Student: A single phenylalanine sits among the leucines, isoleucines and charged residues of a mostly helical site on this target, a NIF system FeS cluster assembly NifU C-terminal domain-containing protein from Myxococcota.

The target sequence is: MDQADALVELLTKIAVPLITIDGGTLHVVEATPARVHLHLGGTYAGCPGNAFVESHLLAPLVRAVFPDATLQVTSGRLRHEGARRLGPATEPMPERTVVLI

The starting design, a 93-residue minibinder, is: SSSDLEFALALLEILADAILEMIAYKFKSRGISPEVEEEVRRDFEEAIEEIREEVEKEAEEKSEEELVKKVIDLAAEPVKEYIEVFRKAEEEQ

The predicted pose of the binder on its target:
């Protein structure tokens, strides 16, 4: 298992459950030994907990696998076309459910 | 080897610390009682100790990659248990 696969497995099995319990989503934009870019969506798009999640959950896990990588964590509307959502899909899109009568 | 074990145990420590911080954060942000939080934290710490012992027992027969995967797979279970307790406690408020 290479280190990128190990990071994805670690994030999927450990981080995603802790993020999705609040209705958040986690996406990988890039994962290499030099650079890791993660994105927080869903409820974390509004910001109150995203700094805590970055510093206390995502950064330690990324550093454990890629100790020299630059970590960038973004939040809000996902604008990165190559981003991959981790874990099972629970909602199609936040704020996009339209109820027609 | 000894360095493979040290890496796997360091990873386990990092995971445990991160999960405990998230437990404390989530329980406090939702106003769940300190007694439920303490019980969950204690159960989680016991689970981590059991994982540590299992990893140490297997260290001579497994590569670093195998030990890392074992740490991740084993740690995923107490995370699931925490989530179940959290959801139940939140529902009861």
């Amino acid at each position: 298992m290479d280190q990128a696969d190990a990071l994805v497995e670690l994030l999927t099995k450990i981080a995603v459950p802790l993020i999705t319990i609040d209705g958040g989503t986690l996406h990988v934009v890039e994962a290499t030994p030099a650079r890791v870019h993660l994105h927080l969506g869903g409820t974390y798009a509004g910001c109150p907990g995203n700094a805590f999640v970055e510093s206390h959950l995502l950064a330690p896990l990324v550093r454990a696998v890629f100790p020299d990588a630059t970590l960038q964590v973004t939040s809000g509307r996902l604008r990165h076309e190559g981003a991959r959502r981790l874990g099972p899909a629970t909602e199609p899109m936040p704020e996009r459910t339209v109820v027609l009568i | 080897s000894s360095s493979d074990l040290e890496f796997a145990l360091a990873l386990l420590e990092i995971l445990a610390d991160a999960i405990l911080e998230m437990i404390a954060y989530k329980f406090k942000s939702r106003g769940i009682s300190p007694e439920v939080e303490e019980e969950v934290r204690r159960d989680f710490e016991e689970a981590i100790e059991e994982i540590r012992e299992e990893v140490e027992k297997e260290a001579e027969e497994k590569s670093e990659e195998e030990l890392v995967k074992k740490v991740i797979d084993l740690a995923a279970e107490p995370v699931k248990e925490y989530i179940e307790v959290f959801r139940k406690a939140e529902e009861e408020q």

How do the two meet?

Tutor: The binder lays its first and third helices against that site. All the structures and binding outcomes we discuss are computed predictions, not measurements.

Student: Binder Ile19, in the first helix, rests against target Ile14. Does I19Y compromise recognition of the target?

Tutor: Yes, predicted recognition is severely compromised. The tyrosine hydrogen-bonds to the backbone of target Ile14 and reaches Leu18 and Leu57, but binder Leu15 loses target Leu10 and Leu61. The ring is probably too bulky to let the helix settle, so the starting design stays.

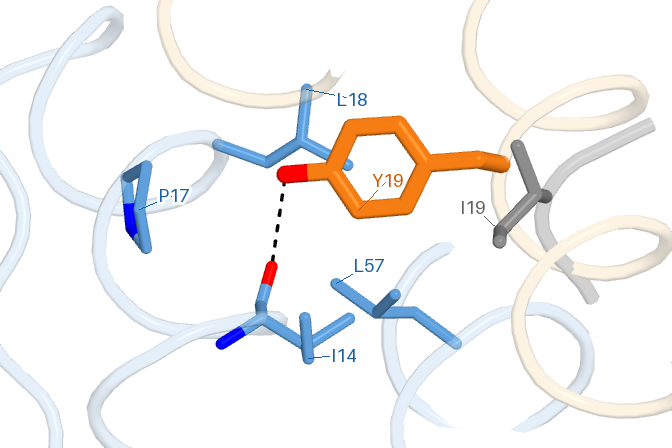
I19Y beside target Ile14, Pro17, Leu18 and Leu57, with the old side chain gray, the new one orange and target residues blue. Dashes in these pictures mark polar contacts in a single prediction; some don't hold up in repeat predictions, and the text doesn't count them.

Student: In the third helix, binder Tyr82 touches target Leu18. Tell me plainly whether Y82F helps or harms binding.

Tutor: It helps, in the prediction. Phenylalanine keeps the same contact, so the contacts don't explain the gain, though shedding a hydroxyl may suit such a nonpolar neighbor. This variant becomes the best design so far.

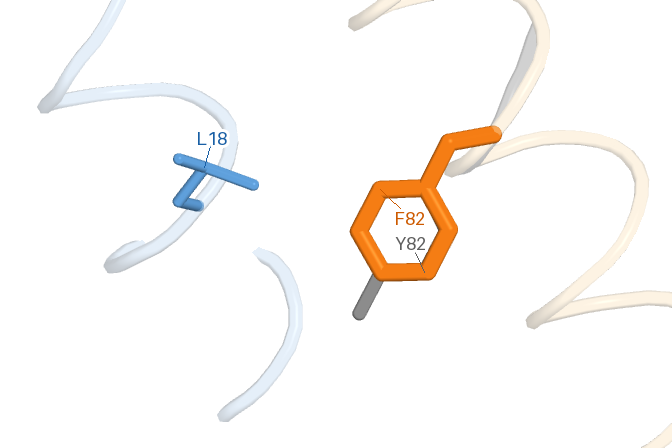
Y82F beside target Leu18.

Student: Binder Asp73, in the third helix, forms a salt bridge with target Lys13 but sits near the like-charged Glu9. What's D73E likely to do to binding?

Tutor: Likely nothing, as modelled. Glutamate loses the bridge and remains near target Glu9, which suggests the bridge contributes little. Asp73 stays.

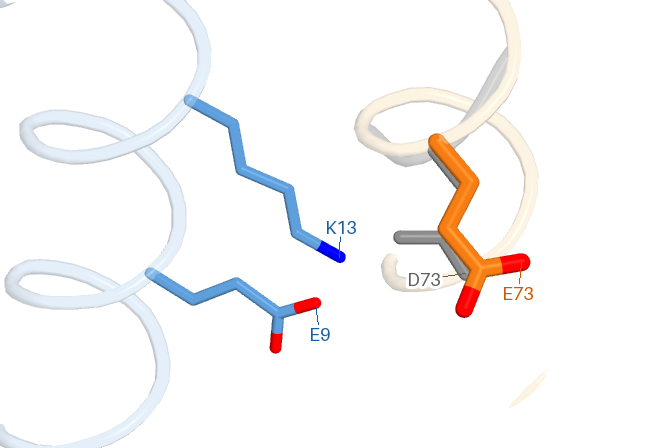
D73E beside target Glu9 and Lys13.

Student: Binder Ile19 touches target Ile14. Further along its helix, Lys26 lies against target Ile21, forms a salt bridge with Asp22 and hydrogen-bonds to the Leu18 backbone. Explain what I19T with K26L does to binding.

Tutor: The pair enhances predicted binding. Thr19 meets target Leu18, while Leu26 lies against target Ile21 and Asp22 without the polar bonds. Binder Met22, Ala76 and Val79 gain target Val53, Lys13 and Ile14 respectively, although binder Leu15 loses Leu61. Smaller side chains may let the helices fit more closely, but neither mutation can be credited alone. Both join Y82F in the best design so far.

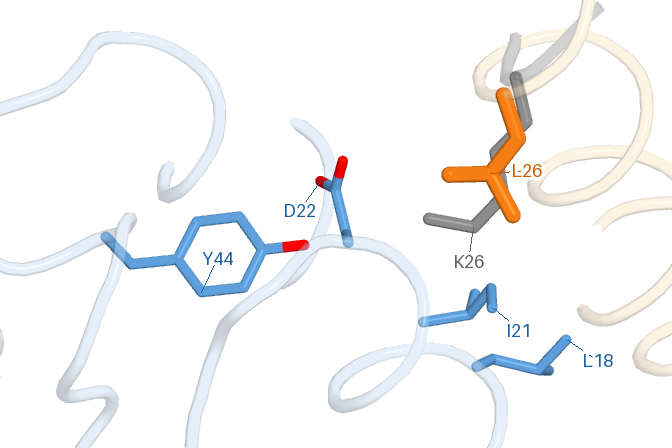
K26L beside target Leu18, Ile21, Asp22 and Tyr44.

Student: Binder Phe7, in the first helix, grazes target Ala64, and Lys69, in the third, touches target Met1 near the like-charged Lys13. What do F7Y and K69A do to affinity?

Tutor: Nothing meaningful; computed affinity holds steady. Tyr7 hydrogen-bonds to the backbone of target Ala64, and Ala69 makes no lasting contact. The effects may be small or may cancel. Neither mutation is kept.

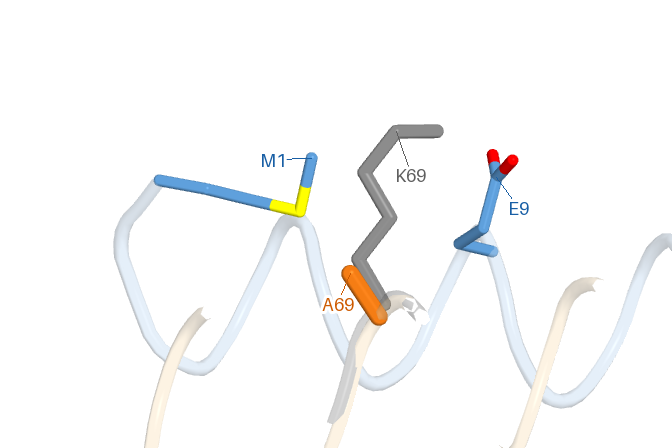
K69A beside target Met1 and Glu9.

Student: Binder Glu65, in the third helix, touches target Met1 and hydrogen-bonds to its backbone. Tell me whether E65A affects binding.

Tutor: It doesn't appear to in the prediction. Alanine loses the bond and only brushes that methionine. A bond to a possibly mobile chain end may be worth little. Glu65 stays.

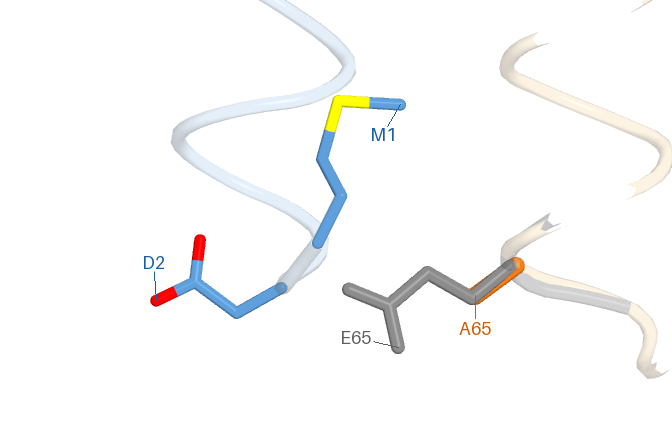
E65A beside target Met1 and Asp2.

Student: Binder Leu15, in the first helix, meets target Leu10, and Ile83, in the third, covers target Pro17, Leu18 and Ile21. Do L15F and I83L compromise recognition?

Tutor: Yes, modelled recognition is far worse. Phe15 shifts to target Ile14, Leu83 loses target Leu18, and binder Thr19, Ala76 and Val79 each lose a contact. The larger ring may pry the surfaces apart, or leucine's different branching may fit poorly. Both are dropped, with the blame unresolved.

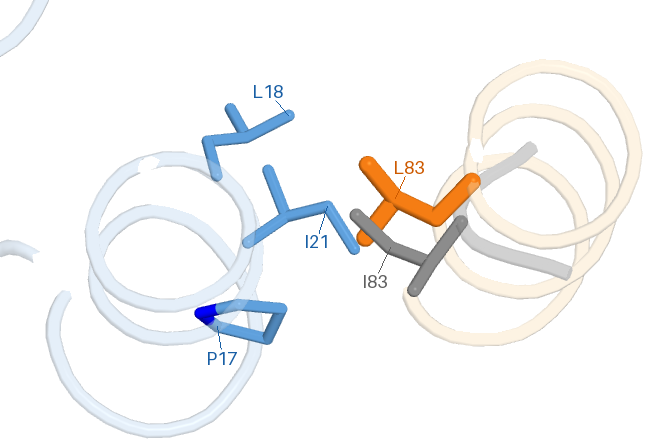
I83L beside target Pro17, Leu18 and Ile21.

Student: Binder Glu65 and Lys69 both touch target Met1. Does E65A with K69R help or harm binding?

Tutor: Neither, really, as computed. Arg69 still rests on target Met1 and is clear of Lys13, while Ala65 hardly reaches the target. This edge seems tolerant, and the pair isn't carried forward.

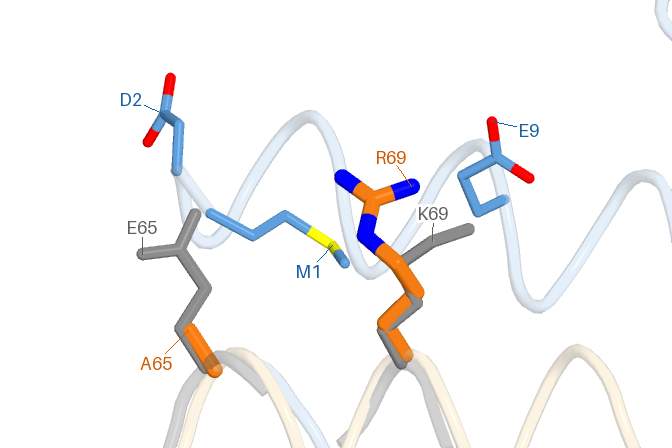
K69R and E65A beside target Met1, Asp2 and Glu9.

Student: Binder Ala18, in the first helix, sits against target Leu57. What's A18I likely to do to binding?

Tutor: It is predicted to diminish it. Isoleucine adds target Pro60 and Leu61, and binder Glu21 gains a hydrogen bond to target His56. Yet binder Ile14, Thr19 and Met22 lose target Ala64, Leu18 and Val53 respectively. The added bulk probably wins its contacts at its neighbors' expense. Ala18 stays.

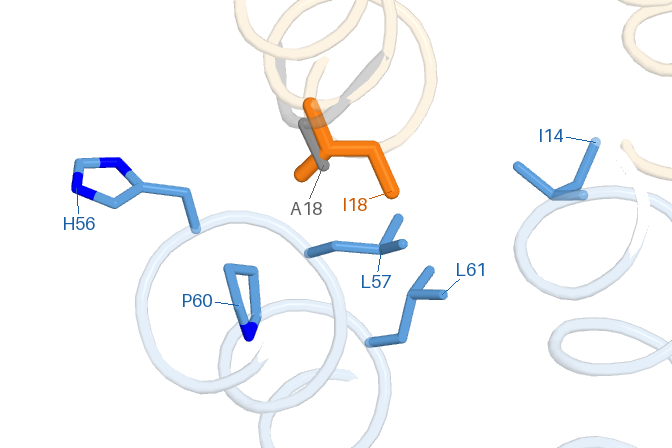
A18I beside target His56, Leu57, Pro60 and Leu61.

Student: In the third helix, binder Ile72 lies against target Glu9, Leu10 and Lys13, and Ile83 against target Pro17, Leu18 and Ile21. Explain what I72E with I83M does to binding.

Tutor: It impairs predicted binding. Glu72 forms a salt bridge with target Lys13 but approaches the negative Glu9, and Met83 loses target Leu18. Placing a charge against target Leu10 may be costly, though either mutation could be responsible. Neither is kept.

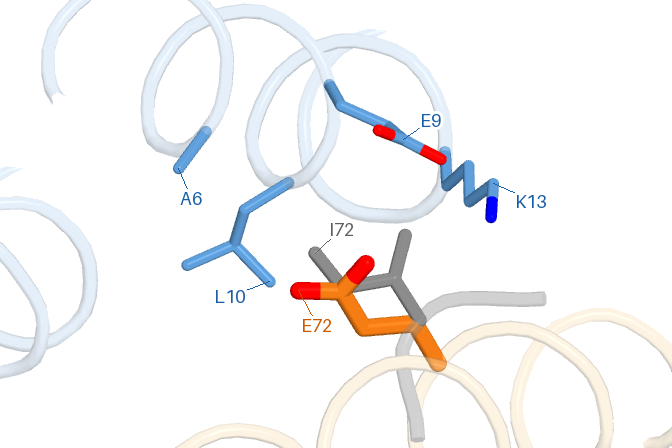
I72E beside target Ala6, Glu9, Leu10 and Lys13.

Student: Binder Leu26 touches target Ile21 and Asp22. Tell me whether L26R affects binding.

Tutor: It seems to: modelled binding weakens. Arginine forms a salt bridge with target Asp22 and hydrogen bonds to Tyr44 and the Leu18 backbone. However, binder Met22, Val79 and Ile83 lose target Val53, Pro17 and Leu18 respectively. The polar bonds may not repay the lost packing and the cost of stripping water from a charge. Leu26 stays.

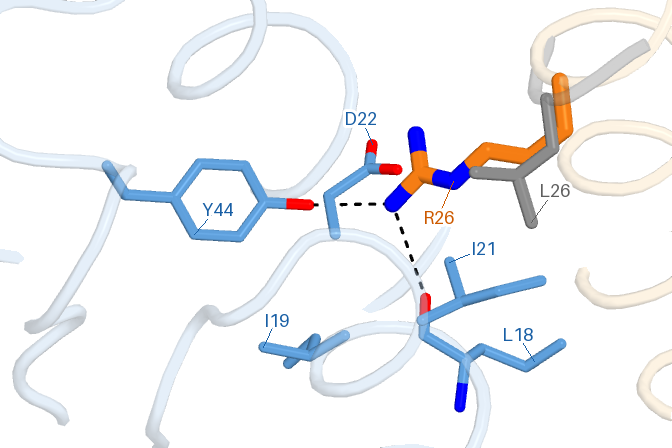
L26R beside target Leu18, Ile21, Asp22 and Tyr44.

Student: Binder Leu15 contacts target Leu10. What does L15V do to affinity?

Tutor: Nothing meaningful; predicted affinity holds steady. Valine switches to target Ile14, as phenylalanine does, so that switch alone probably doesn't explain the result for L15F with I83L. A smaller aliphatic residue seems acceptable, but Leu15 stays.

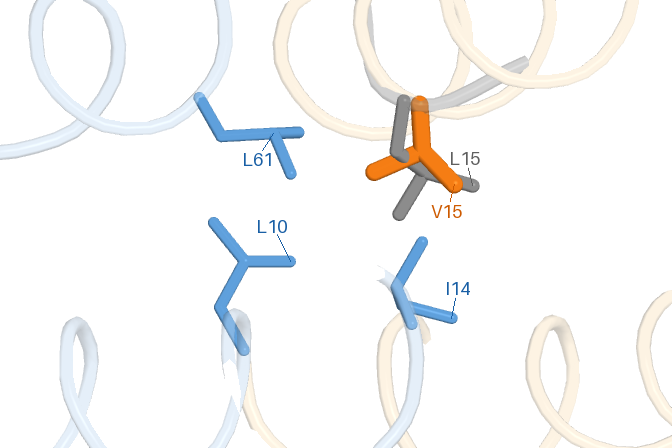
L15V beside target Leu10, Ile14 and Leu61.

Student: Binder Lys69 rests on target Met1, close to Lys13. Does K69V compromise recognition?

Tutor: No, computed recognition is unaffected. Valine keeps the methionine contact and removes the pairing of like charges, so that repulsion is probably minor. Lys69 stays.

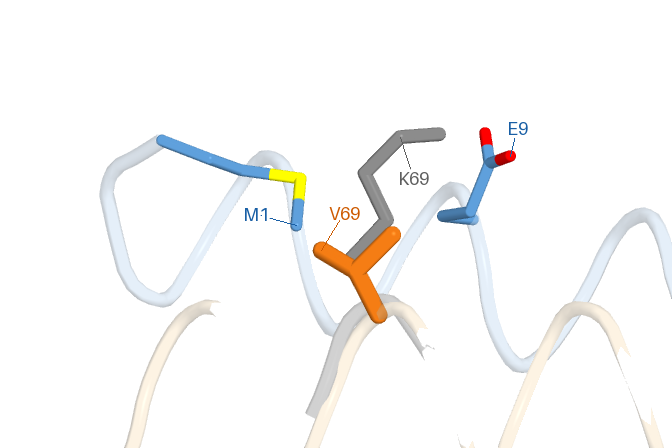
K69V beside target Met1 and Glu9.

Student: Binder Met22, in the first helix, spans target Leu18, Phe52, Val53 and Leu57, while Ile72 meets target Glu9, Leu10 and Lys13. Tell me plainly whether M22I with I72H helps or harms.

Tutor: It harms predicted binding greatly. Ile22 loses target Val53, His72 retains only target Leu10, and binder Leu26 comes away from target Ile21. Isoleucine may lack methionine's flexible reach, and histidine may be too polar or rigid, but this variant can't separate the two. Both are dropped.

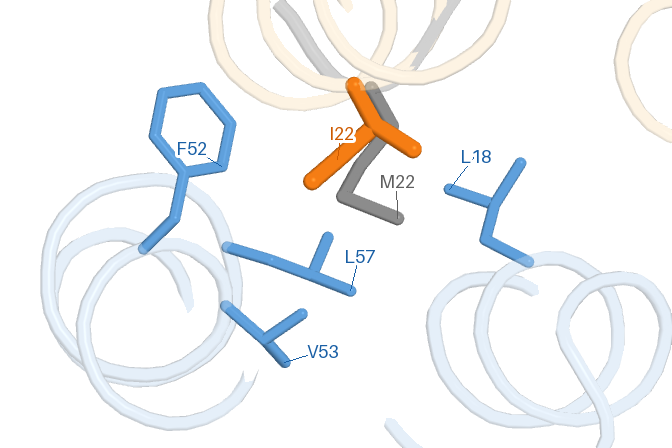
M22I beside target Leu18, Phe52, Val53 and Leu57.

Student: Binder Leu11, in the first helix, touches target Leu10, and Asp73 pairs with target Lys13. What are L11V and D73S likely to do to binding?

Tutor: Likely nothing, by the prediction. Val11 just skims target Ala64, and Ser73 scarcely meets target Lys13. Again the salt bridge looks dispensable. The best design so far is unchanged.

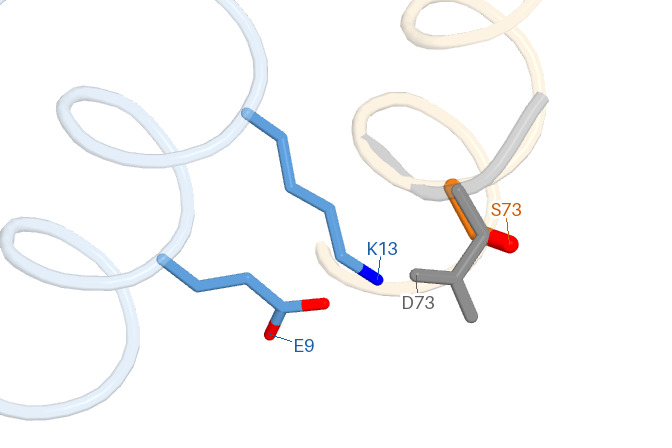
D73S beside target Glu9 and Lys13.

Student: With binder Ile72 lying on target Glu9, Leu10 and Lys13, explain what I72L does to binding.

Tutor: It leaves modelled binding about the same. Leucine holds target Glu9 and Leu10 but not Lys13, and binder Val79 loses target Ile14. An aliphatic side chain may be what counts here, since the variants with glutamate or histidine fare worse, albeit with second mutations. Ile72 stays.

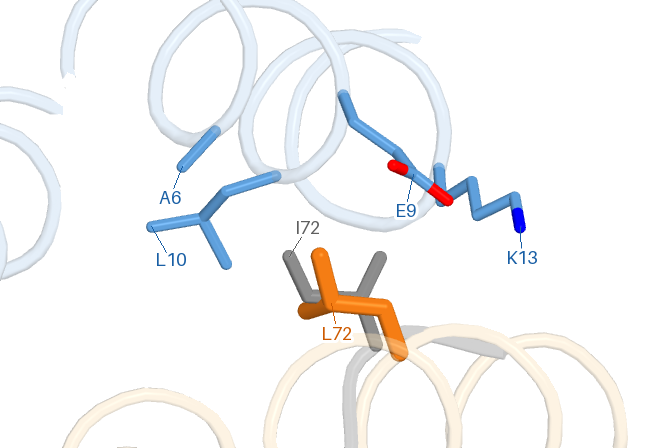
I72L beside target Ala6, Glu9, Leu10 and Lys13.

Student: Binder Tyr25, in the first helix, leans on the site's phenylalanine, target Phe52. Does Y25M affect binding?

Tutor: It doesn't appear to, as computed. Methionine keeps that contact and adds target Tyr44, suggesting that an aromatic ring isn't required. Tyr25 stays.

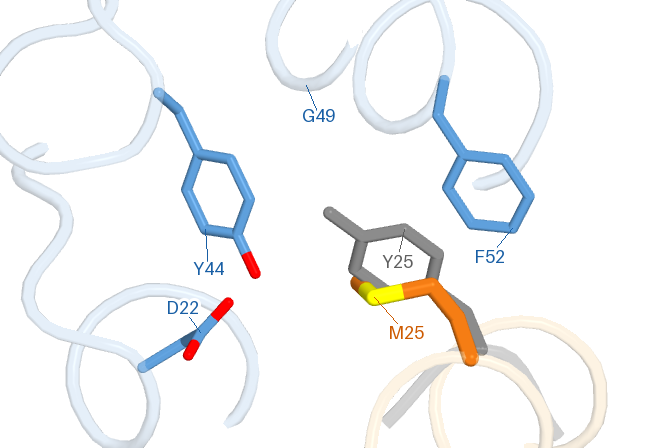
Y25M beside target Asp22, Tyr44, Gly49 and Phe52.

Student: In the third helix, binder Val79 covers target Ile14, Pro17 and Leu18, and Ile83 covers target Pro17, Leu18 and Ile21. What do V79E and I83S do to affinity?

Tutor: They lower predicted affinity. Glu79 loses target Pro17, and Ser83 keeps only target Ile21. A charge and a small polar group probably cover this greasy patch poorly, though their separate shares are unknown. Neither is kept.

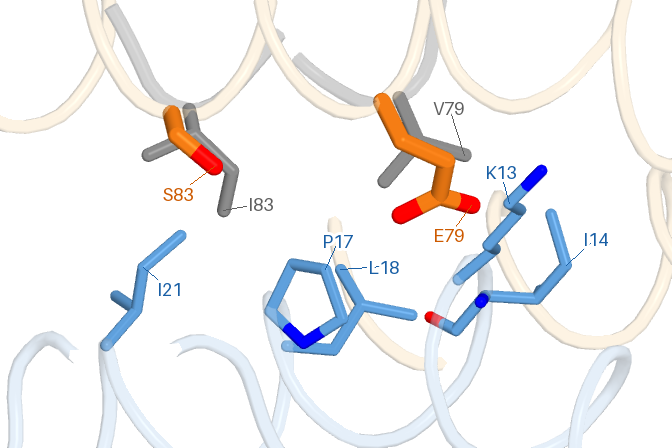
V79E and I83S beside target Ile14, Pro17, Leu18 and Ile21.

Student: Binder Tyr25 sits against target Phe52. Does Y25F compromise recognition?

Tutor: No, predicted recognition is unaffected. Phenylalanine makes the same contact, so the hydroxyl seems to add little. The mutation isn't carried forward.

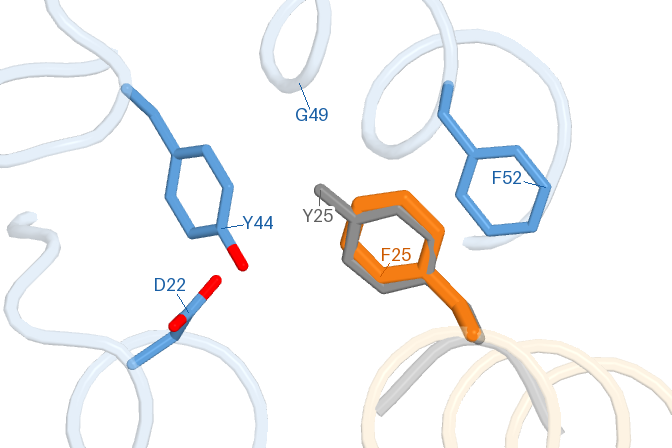
Y25F beside target Asp22, Tyr44, Gly49 and Phe52.

Student: Which design comes out best overall?

Tutor: The one carrying I19T, K26L and Y82F. It is predicted to bind far better than the starting design, and its interface is modelled with confidence.

Its sequence is: SSSDLEFALALLEILADATLEMIAYLFKSRGISPEVEEEVRRDFEEAIEEIREEVEKEAEEKSEEELVKKVIDLAAEPVKEFIEVFRKAEEEQ

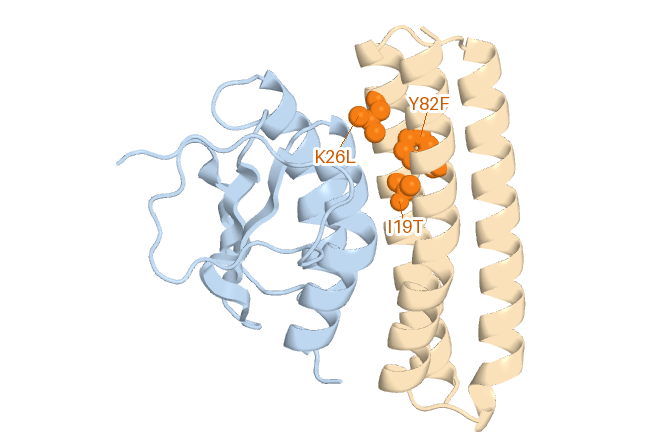
The final complex, with the target pale blue, the binder pale orange and the side chains that differ from the start as orange spheres.

Student: What does this target want from a binder?

Tutor: The predictions favor a closely fitted, largely nonpolar face across two helices. On the binder's first helix, that means a small residue like Ala18 against target Leu57, a compact one like Thr19 against target Leu18, and leucine over arginine at position 26. Flexible Met22 links target Leu18 to Phe52, Val53 and Leu57. On the third helix, they favor phenylalanine over tyrosine at 82, with aliphatic residues at 72, 79 and 83 covering the target from Leu10 to Ile21. The case for binder positions 22, 72, 79 and 83, and for threonine at 19, rests largely on paired mutations.

Binder position 25 accepts tyrosine, phenylalanine or methionine, and 15 accepts leucine or valine, while the changes at 65, 69 and 73 make little predicted difference. The predictions disfavor extra bulk at 18 and 19, and variants that put polar or charged groups on the nonpolar patch. Above all, they favor preserving the surrounding packing over adding a hydrogen bond or salt bridge that disturbs it.